Side-chain changes in a minibinder against a Methylogaea oryzae DUF4390 protein

The binder covers a surface of the DUF4390 domain-containing protein from Methylogaea oryzae formed by two short helical stretches, a strand and their adjoining loops. It is a 90-residue minibinder that presents its first and third helices to this surface. All structures and outcomes here are computed predictions, and no affinity has been measured.

Target sequence: MAKGLLALALLFNTALGWAASAEFTVLDARLQLQKDGYSLSADIDYRLPPAVREALGNSVPITLVVQLKVKRERRLLWEETVLNEYVRYRLRYHALSKLYQIQQEGIGGSRNFATLDAAVQALGSIRQLSIASADRFMLGITYKAGVRAYLDFEALPLPLRSVAYLNPQWHLDSPWYRWNFAE

Starting binder sequence: SEAEQIALDNLPQSRFIVKAIIELIEKKFPDEPSLIAIAKKKMNAVLEEFEATDYDDAAFESFLGKIQEATISSFKQYAEEEAAKEAEDN

Predicted structure:
Amino acid sequence: MAKGLLALALLFNTALGWAASAEFTVLDARLQLQKDGYSLSADIDYRLPPAVREALGNSVPITLVVQLKVKRERRLLWEETVLNEYVRYRLRYHALSKLYQIQQEGIGGSRNFATLDAAVQALGSIRQLSIASADRFMLGITYKAGVRAYLDFEALPLPLRSVAYLNPQWHLDSPWYRWNFAE
Amino acid sequence: SEAEQIALDNLPQSRFIVKAIIELIEKKFPDEPSLIAIAKKKMNAVLEEFEATDYDDAAFESFLGKIQEATISSFKQYAEEEAAKEAEDN
């Protein structure tokens, strides 16, 4: 039974290369020195396709990741990564209260919204998120900063993770938004 | 209550998971009606068992595990049935 090569059943549990979808876009990002350290502000256009919107409406929790990477060029050496931070936001619909909830991983509290569009807009509006201490960056040095956003597959329930790997609507990633940053 | 909220959230989630897996199998194997029937039978049985049980976190974790097992078992049963048909033709 060649079609019983149900290695296909095992494919539900393996990572496959997928064609990237640019459903997410970082429109703007900047790092700013605050009194105690550096903060990230960014605007992200999260376009959630129908499959993901349906999952959210059925209270499937979705984790969105904002990654900040900062590098310094070195003339005779490879680039030095100075910062590589991941900020995770959990988005879930609660059927009893009929609210969409946003929780930032590692931070207490939550934000609640009556509509998915309001929650998504709030997720896409990052303002002065504390990222790094003030001594992380040297005065007079120019750094290359980049921000991207993506859906974290590993946060999905295991049976749904296999479905997500094989459905392009779940492959949500933004291009890197890059800029030069100097104190 | 928080427990009531979790239970009400996880019921539609469980139904969505079963629907999503069955739809994937239907899309990937449209010409395999016996496989689709096996998968529907096994997964709906797991879902019915979960829906009939008083909810707790252990019940939901068991449901997720049983759905994973049902997915694998469906392909295994299908392969065994096809092998048996081939043996009868000899």
């Amino acid at each position: 039974m060649a079609k019983g090569l149900l290695a296909l059943a095992l494919l539900f549990n393996t990572a496959l290369g997928w064609a990237a979808s640019a459903e997410f876009t970082v429109l703007d990002a900047r790092l700013q020195l605050q009194k105690d350290g550096y903060s990230l502000s960014a605007d992200i256009d999260y376009r959630l396709p129908p499959a993901v919107r349906e999952a959210l409406g059925n209270s499937v929790p979705i984790t969105l990741v904002v990654q900040l990477k900062v590098k310094r060029e070195r003339r005779l050496l490879w680039e030095e990564t100075v910062l590589n931070e991941y900020v995770r936001y959990r988005l879930r619909y609660h059927a009893l209260s009929k609210l969409y909830q946003i929780q930032q991983e590692g931070i207490g509290g939550s934000r609640n919204f009556a509509t998915l569009d309001a929650a998504v807009q709030a997720l896409g509006s990052i303002r002065q998120l504390s990222i790094a201490s003030a001594d992380r960056f040297m005065l007079g040095i120019t750094y290359k900063a980049g921000v991207r956003a993506y859906l974290d597959f590993e946060a999905l329930p295991l049976p749904l993770r296999s479905v997500a790997y094989l459905n392009p609507q779940w492959h949500l990633d933004s291009p890197w938004y890059r800029w030069n940053f100097a104190e | 209550s928080e427990a009531e909220q979790i239970a009400l959230d996880n019921l539609p989630q469980s139904r969505f998971i079963v629907k999503a897996i069955i739809e994937l199998i239907e899309k990937k194997f449209p010409d395999e009606p016996s496989l689709i029937a096996i998968a529907k039978k096994k997964m709906n049985a797991v879902l019915e068992e979960f829906e009939a049980t008083d909810y707790d976190d252990a019940a939901f974790e068991s449901f997720l595990g049983k759905i994973q097992e049902a997915t694998i078992s469906s392909f295994k049963q299908y392969a065994e049935e096809e092998a048996a048909k081939e043996a009868e033709d000899n």

Binder helix 1 runs from the target's H94 and L96, past N58 and V60, to V163 and L166, while helix 3 meets target residues P157 to P159. Each trial alters the best design so far and is compared with it.

Trial 1 makes F16D and A20M in helix 1, a pair predicted to reduce affinity sharply. Binder F16 originally lies against target E54, A55, N58, V60 and L160, and binder A20 against target V163. The variant cannot be placed reliably. Replacing a large ring with a negative charge near the target's E54 is a plausible cause, although the methionine may contribute.

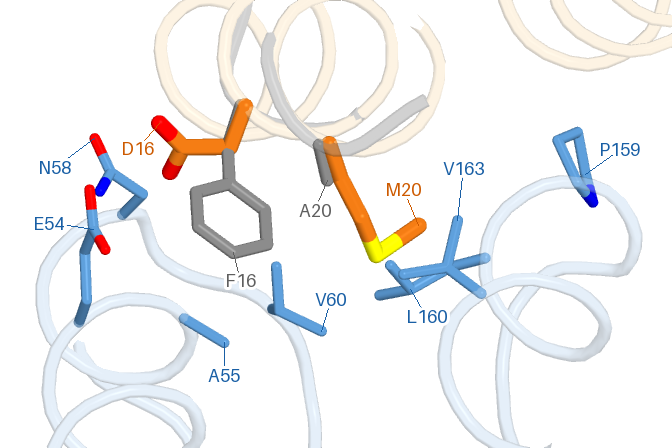
F16D and A20M laid onto the earlier pose near target E54, V60, L160 and V163, with old side chains gray, new ones orange and target residues blue. Dashes in these pictures mark polar contacts in a single prediction; only those that persist from model to model count as bonds in the text.

Trial 2 makes I67V and I72L in helix 3, which seem not to matter for predicted binding. The smaller valine still reaches target P159, binder I17 also comes to touch that proline, and position 72 has no lasting contact in either form.

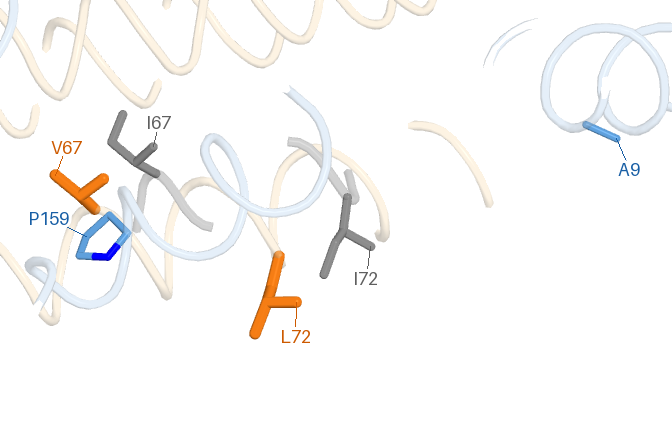
I67V and I72L with target A9 and P159.

Trial 3 makes K19Y and L64I, and the variant is predicted to bind worse than the best design so far. Tyrosine cannot keep the salt bridge from binder K19 to target E54, and isoleucine at 64 holds target P159 but loses P157. New contacts from binder F29 and F75 to the target's N-terminal segment apparently do not compensate.

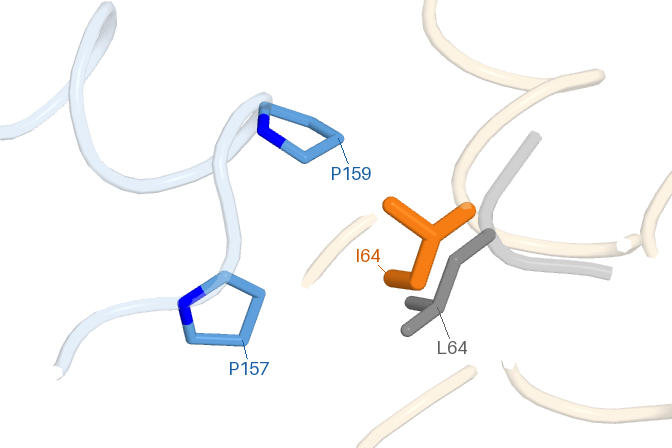
L64I with target P157 and P159.

Trial 4 makes Q13E, I17L and F75V, for which the model gives greatly impaired binding. Binder E13 keeps the backbone hydrogen bond to target N58 and adds a salt bridge to target R92. Binder L17 reaches target L160, and V75 meets target A7, L8 and L11. However, binder F16 loses L160, D9 loses its side-on contact with target H94, and L64 loses target P157. The leucine may displace F16, but the mixed contacts do not explain so large a drop.

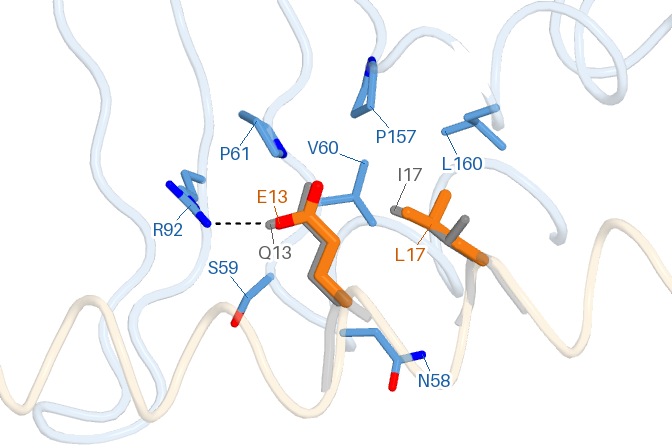
Q13E and I17L with target N58, V60, R92 and L160.

Trial 5 makes E4I and E86Q, which in this model leave the binder no better or worse. Neither position holds a stable contact before or after, so removing these charges probably changes little at the interface.

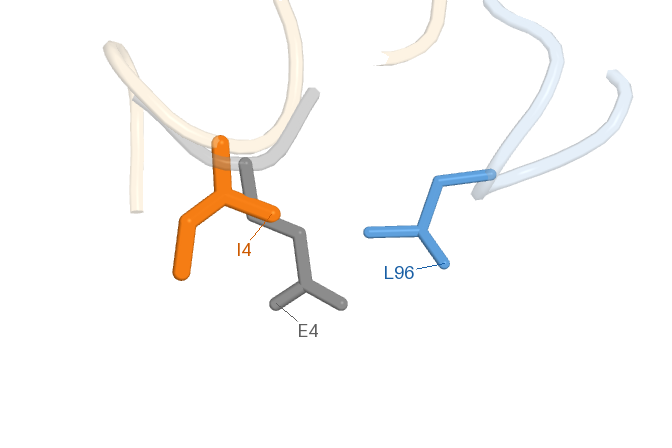
E4I with target L96.

Trial 6 makes Q13E, F16M and F75M, and the variant is expected to bind far less tightly. No dependable pose emerges to compare with the earlier contacts of binder Q13 and F16 around target N58 and V60. Flexible methionine may be a poor substitute for the flat ring at 16, though Q13E also features in the large drop of trial 4.

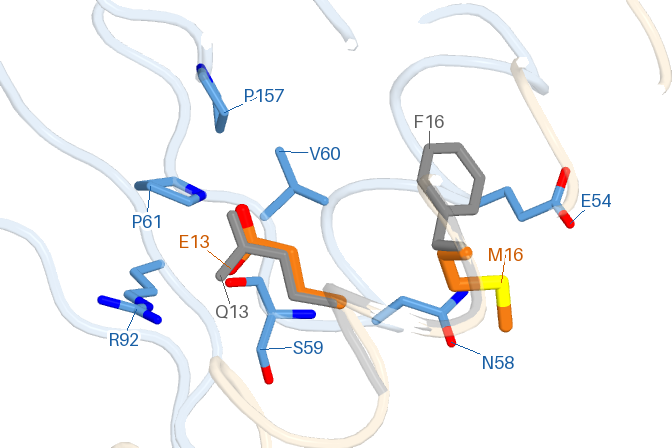
F16M and Q13E laid onto the earlier pose near target E54, N58, V60 and R92.

Trial 7 makes D9E and A20E, a pair predicted to be affinity-neutral. Binder E9 keeps the hydrogen bond to target H94 and reaches target R92 for a salt bridge, but gives up the bond to the target's A95 backbone. Binder E20 trades contact with target V163 for a place near the like-charged target E54. Gains and losses may cancel.

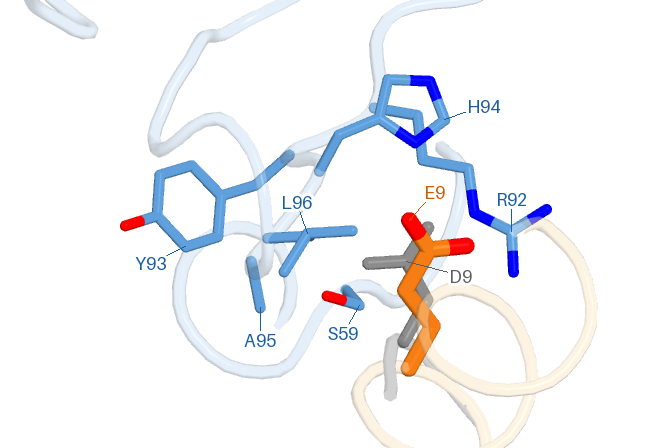
D9E with target S59, R92, H94 and A95.

Trial 8 makes Q5L and F16L, which seem to hurt predicted binding severely. Binder Q5 had rested on target H94 and L96, and F16 on the patch around target V60, but the variant's placement is uncertain. Aspartate, methionine and leucine at 16 all accompany this result, suggesting that hydrophobicity alone cannot replace the ring, although none is tested singly.

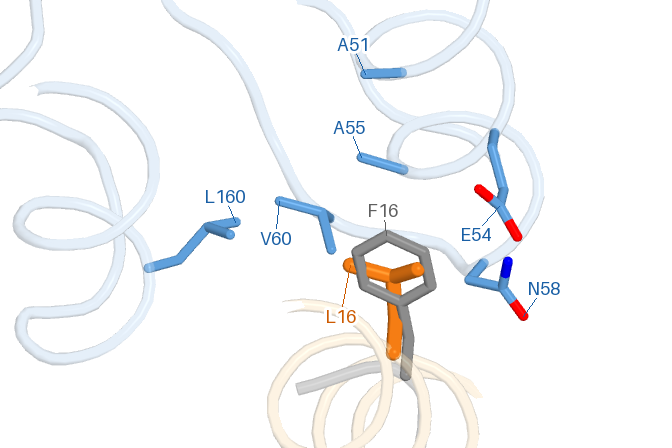
F16L with target E54, A55, N58, V60 and L160.

Trial 9 makes M43F in helix 2 and T71I in helix 3, and the variant is predicted to bind better. Neither position touches the target consistently, before or after. Elsewhere, binder Q13 gains a hydrogen bond to the target's S59 backbone and K28 meets target L11 and T14, while D9 lies less closely against target H94. The more hydrophobic side chains may firm up the helical bundle, an indirect effect the contacts cannot confirm. Both changes are carried forward.

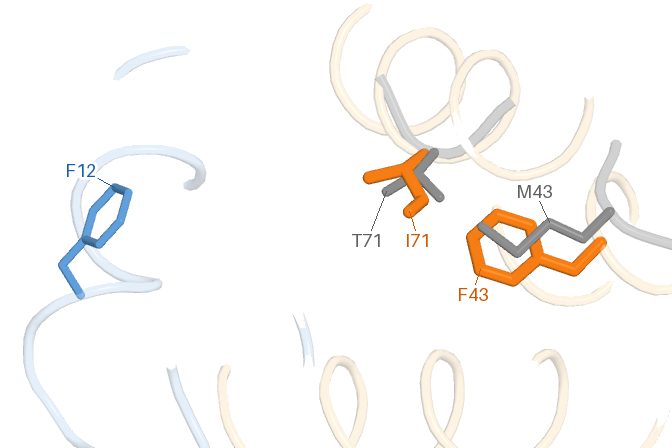
T71I and M43F with target F12.

Trial 10 makes Q5Y, D9S and A20L, and the model returns strongly impaired binding. It finds no trustworthy arrangement for the complex. Serine may be too short to reproduce the hydrogen bonds from binder D9 to target H94 and A95, and the bulkier residues at 5 and 20 may fit poorly against target H94 and V163.

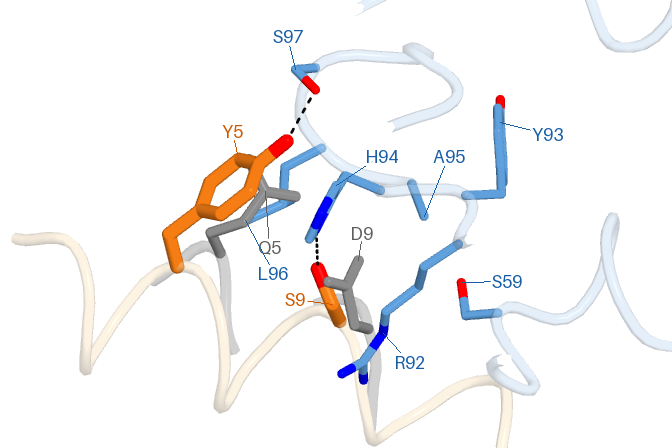
D9S and Q5Y with target S59, H94, A95 and L96.

Trial 11 makes I21F and F75Y, which appear in the model to leave the binder worse at binding. Binder F21 keeps target V163 but loses P159, suggesting that a ring fits here less well than isoleucine. Binder Y75, with its added hydroxyl, loses the hydrophobic contacts that F75 now makes with target A7, L8 and L11. Either loss could outweigh a new contact between binder F16 and target W170.

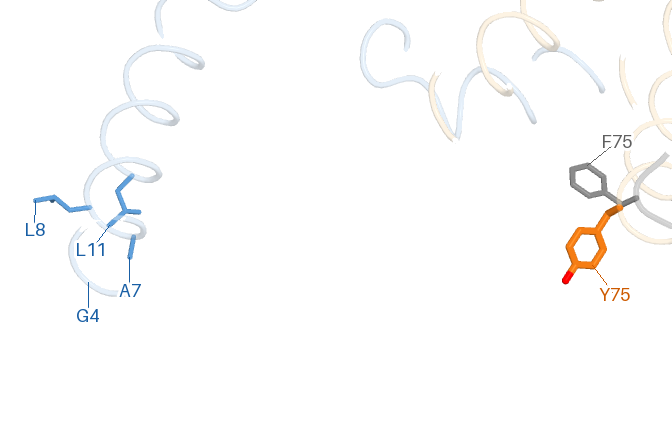
F75Y with target G4, A7, L8 and L11.

Trial 12 makes A20V and I67M, and the computed variant may well bind more tightly than the best design so far. Binder V20 only grazes target L160 and V163, and M67 keeps the contact with target P159. Binder I17 now rests on target L160 and Y78 and A79 reach target G4, while K28 leaves target T14. The benefit may come from a resettling of the hydrophobic face. Both changes are kept.

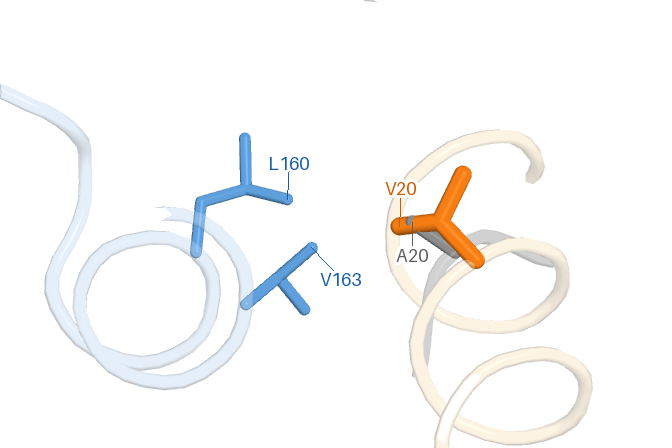
A20V with target L160 and V163.

Trial 13 makes D9E and Y78H, a pair predicted to be strongly affinity-reducing. Binder E9 again exchanges the hydrogen bond to the target's A95 backbone for a salt bridge to target R92. Binder H78 loses target G4, and F29, F75 and A79 also lose contacts with that N-terminal segment. Since the earlier D9E variant was neutral, the histidine or the changed background may account for the difference.

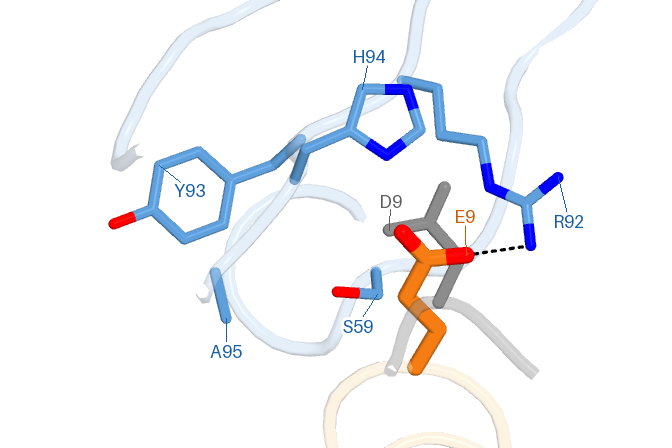
D9E with target S59, R92, H94 and A95.

Trial 14 makes E4A, P12K and K19R in helix 1, which seem to help predicted binding. Binder K12 retains target N58 and extends to A95, R19 preserves the salt bridge to target E54, and position 4 still only brushes target L96. Binder Q5 and D9 gain hydrogen bonds to target S97 and S59 respectively, and binder L8 reaches target A95. Removing a proline may let the helix sit more regularly, but no change is isolated. All three are carried forward.

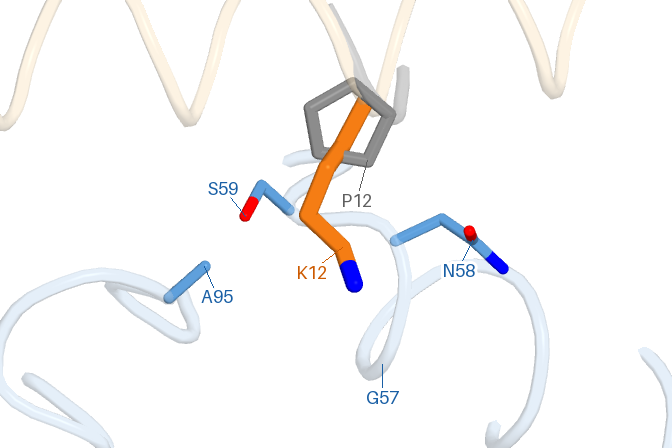
P12K with target G57, N58, S59 and A95.

Trial 15 makes D9I and R19K, and the variant is predicted to bind worse. Binder I9 touches target S59, R92 and H94, but its side chain cannot form the aspartate's hydrogen bonds. Binder Q13 also loses its bond to the S59 backbone. Since K19 keeps the salt bridge to target E54, position 9 is the likelier cause.

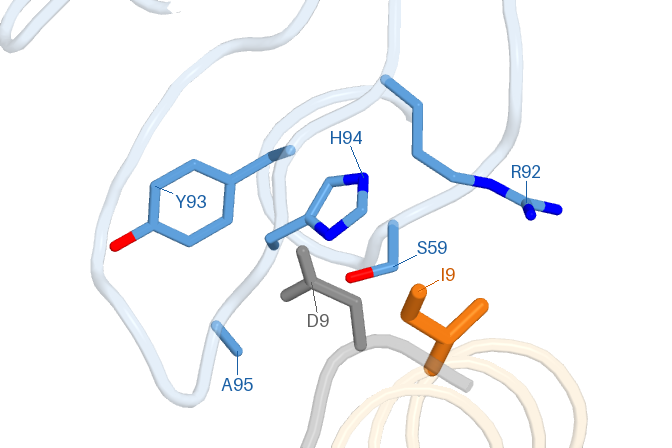
D9I with target S59, R92, H94 and A95.

Trial 16 makes D31E in a loop and A52G in helix 2, for which the model gives essentially unaltered binding. Neither position engages the target in either form, and the changes are not kept.

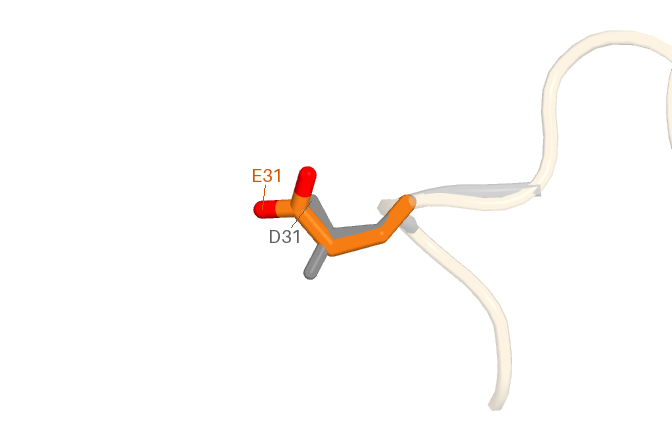
D31E with the old binder laid onto the new pose and no target residue close enough to draw.

The best design overall comes from trial 14 and carries E4A, P12K, K19R, A20V, M43F, I67M and T71I. It is predicted to bind far better than the start, with a confidently modelled interface.

Final binder sequence: SEAAQIALDNLKQSRFIVRVIIELIEKKFPDEPSLIAIAKKKFNAVLEEFEATDYDDAAFESFLGKMQEAIISSFKQYAEEEAAKEAEDN

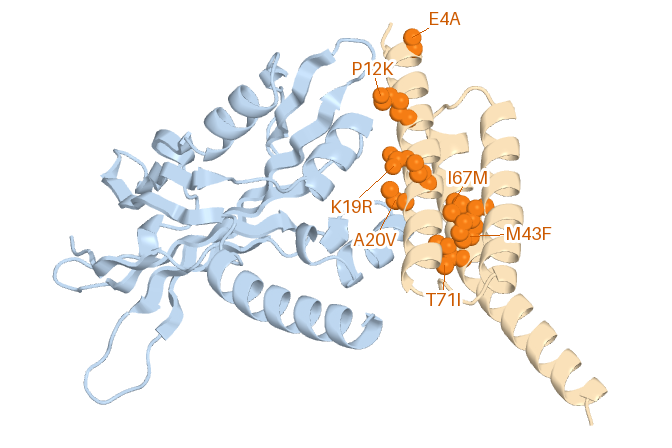
The whole final complex, with the target pale blue, the binder pale orange and side chains that differ from the start as orange spheres.

On helix 1, the predictions favor phenylalanine at binder position 16, against target A55, V60 and L160, and a positive charge at 19, facing target E54. The polar end suits hydrogen-bonding side chains: binder Q5 for target H94 and S97, D9 for target S59, H94 and A95, and Q13 for the target backbone around N58. Binder L8 and K12 flank these beside target A95. The hydrophobic end suits aliphatic residues at binder 17, 21, 24 and 64, with methionine at 67, covering target P157 to L166, while binder Q68 lies against target L158. Compact valine at 20 and hydrophobic residues at 43 and 71 accompany predicted gains, though only in paired changes. The predictions argue against losing the ring at 16, the charge at 19 or the hydrogen bonds at 9, and no variant with an added salt bridge to target R92 improves predicted binding.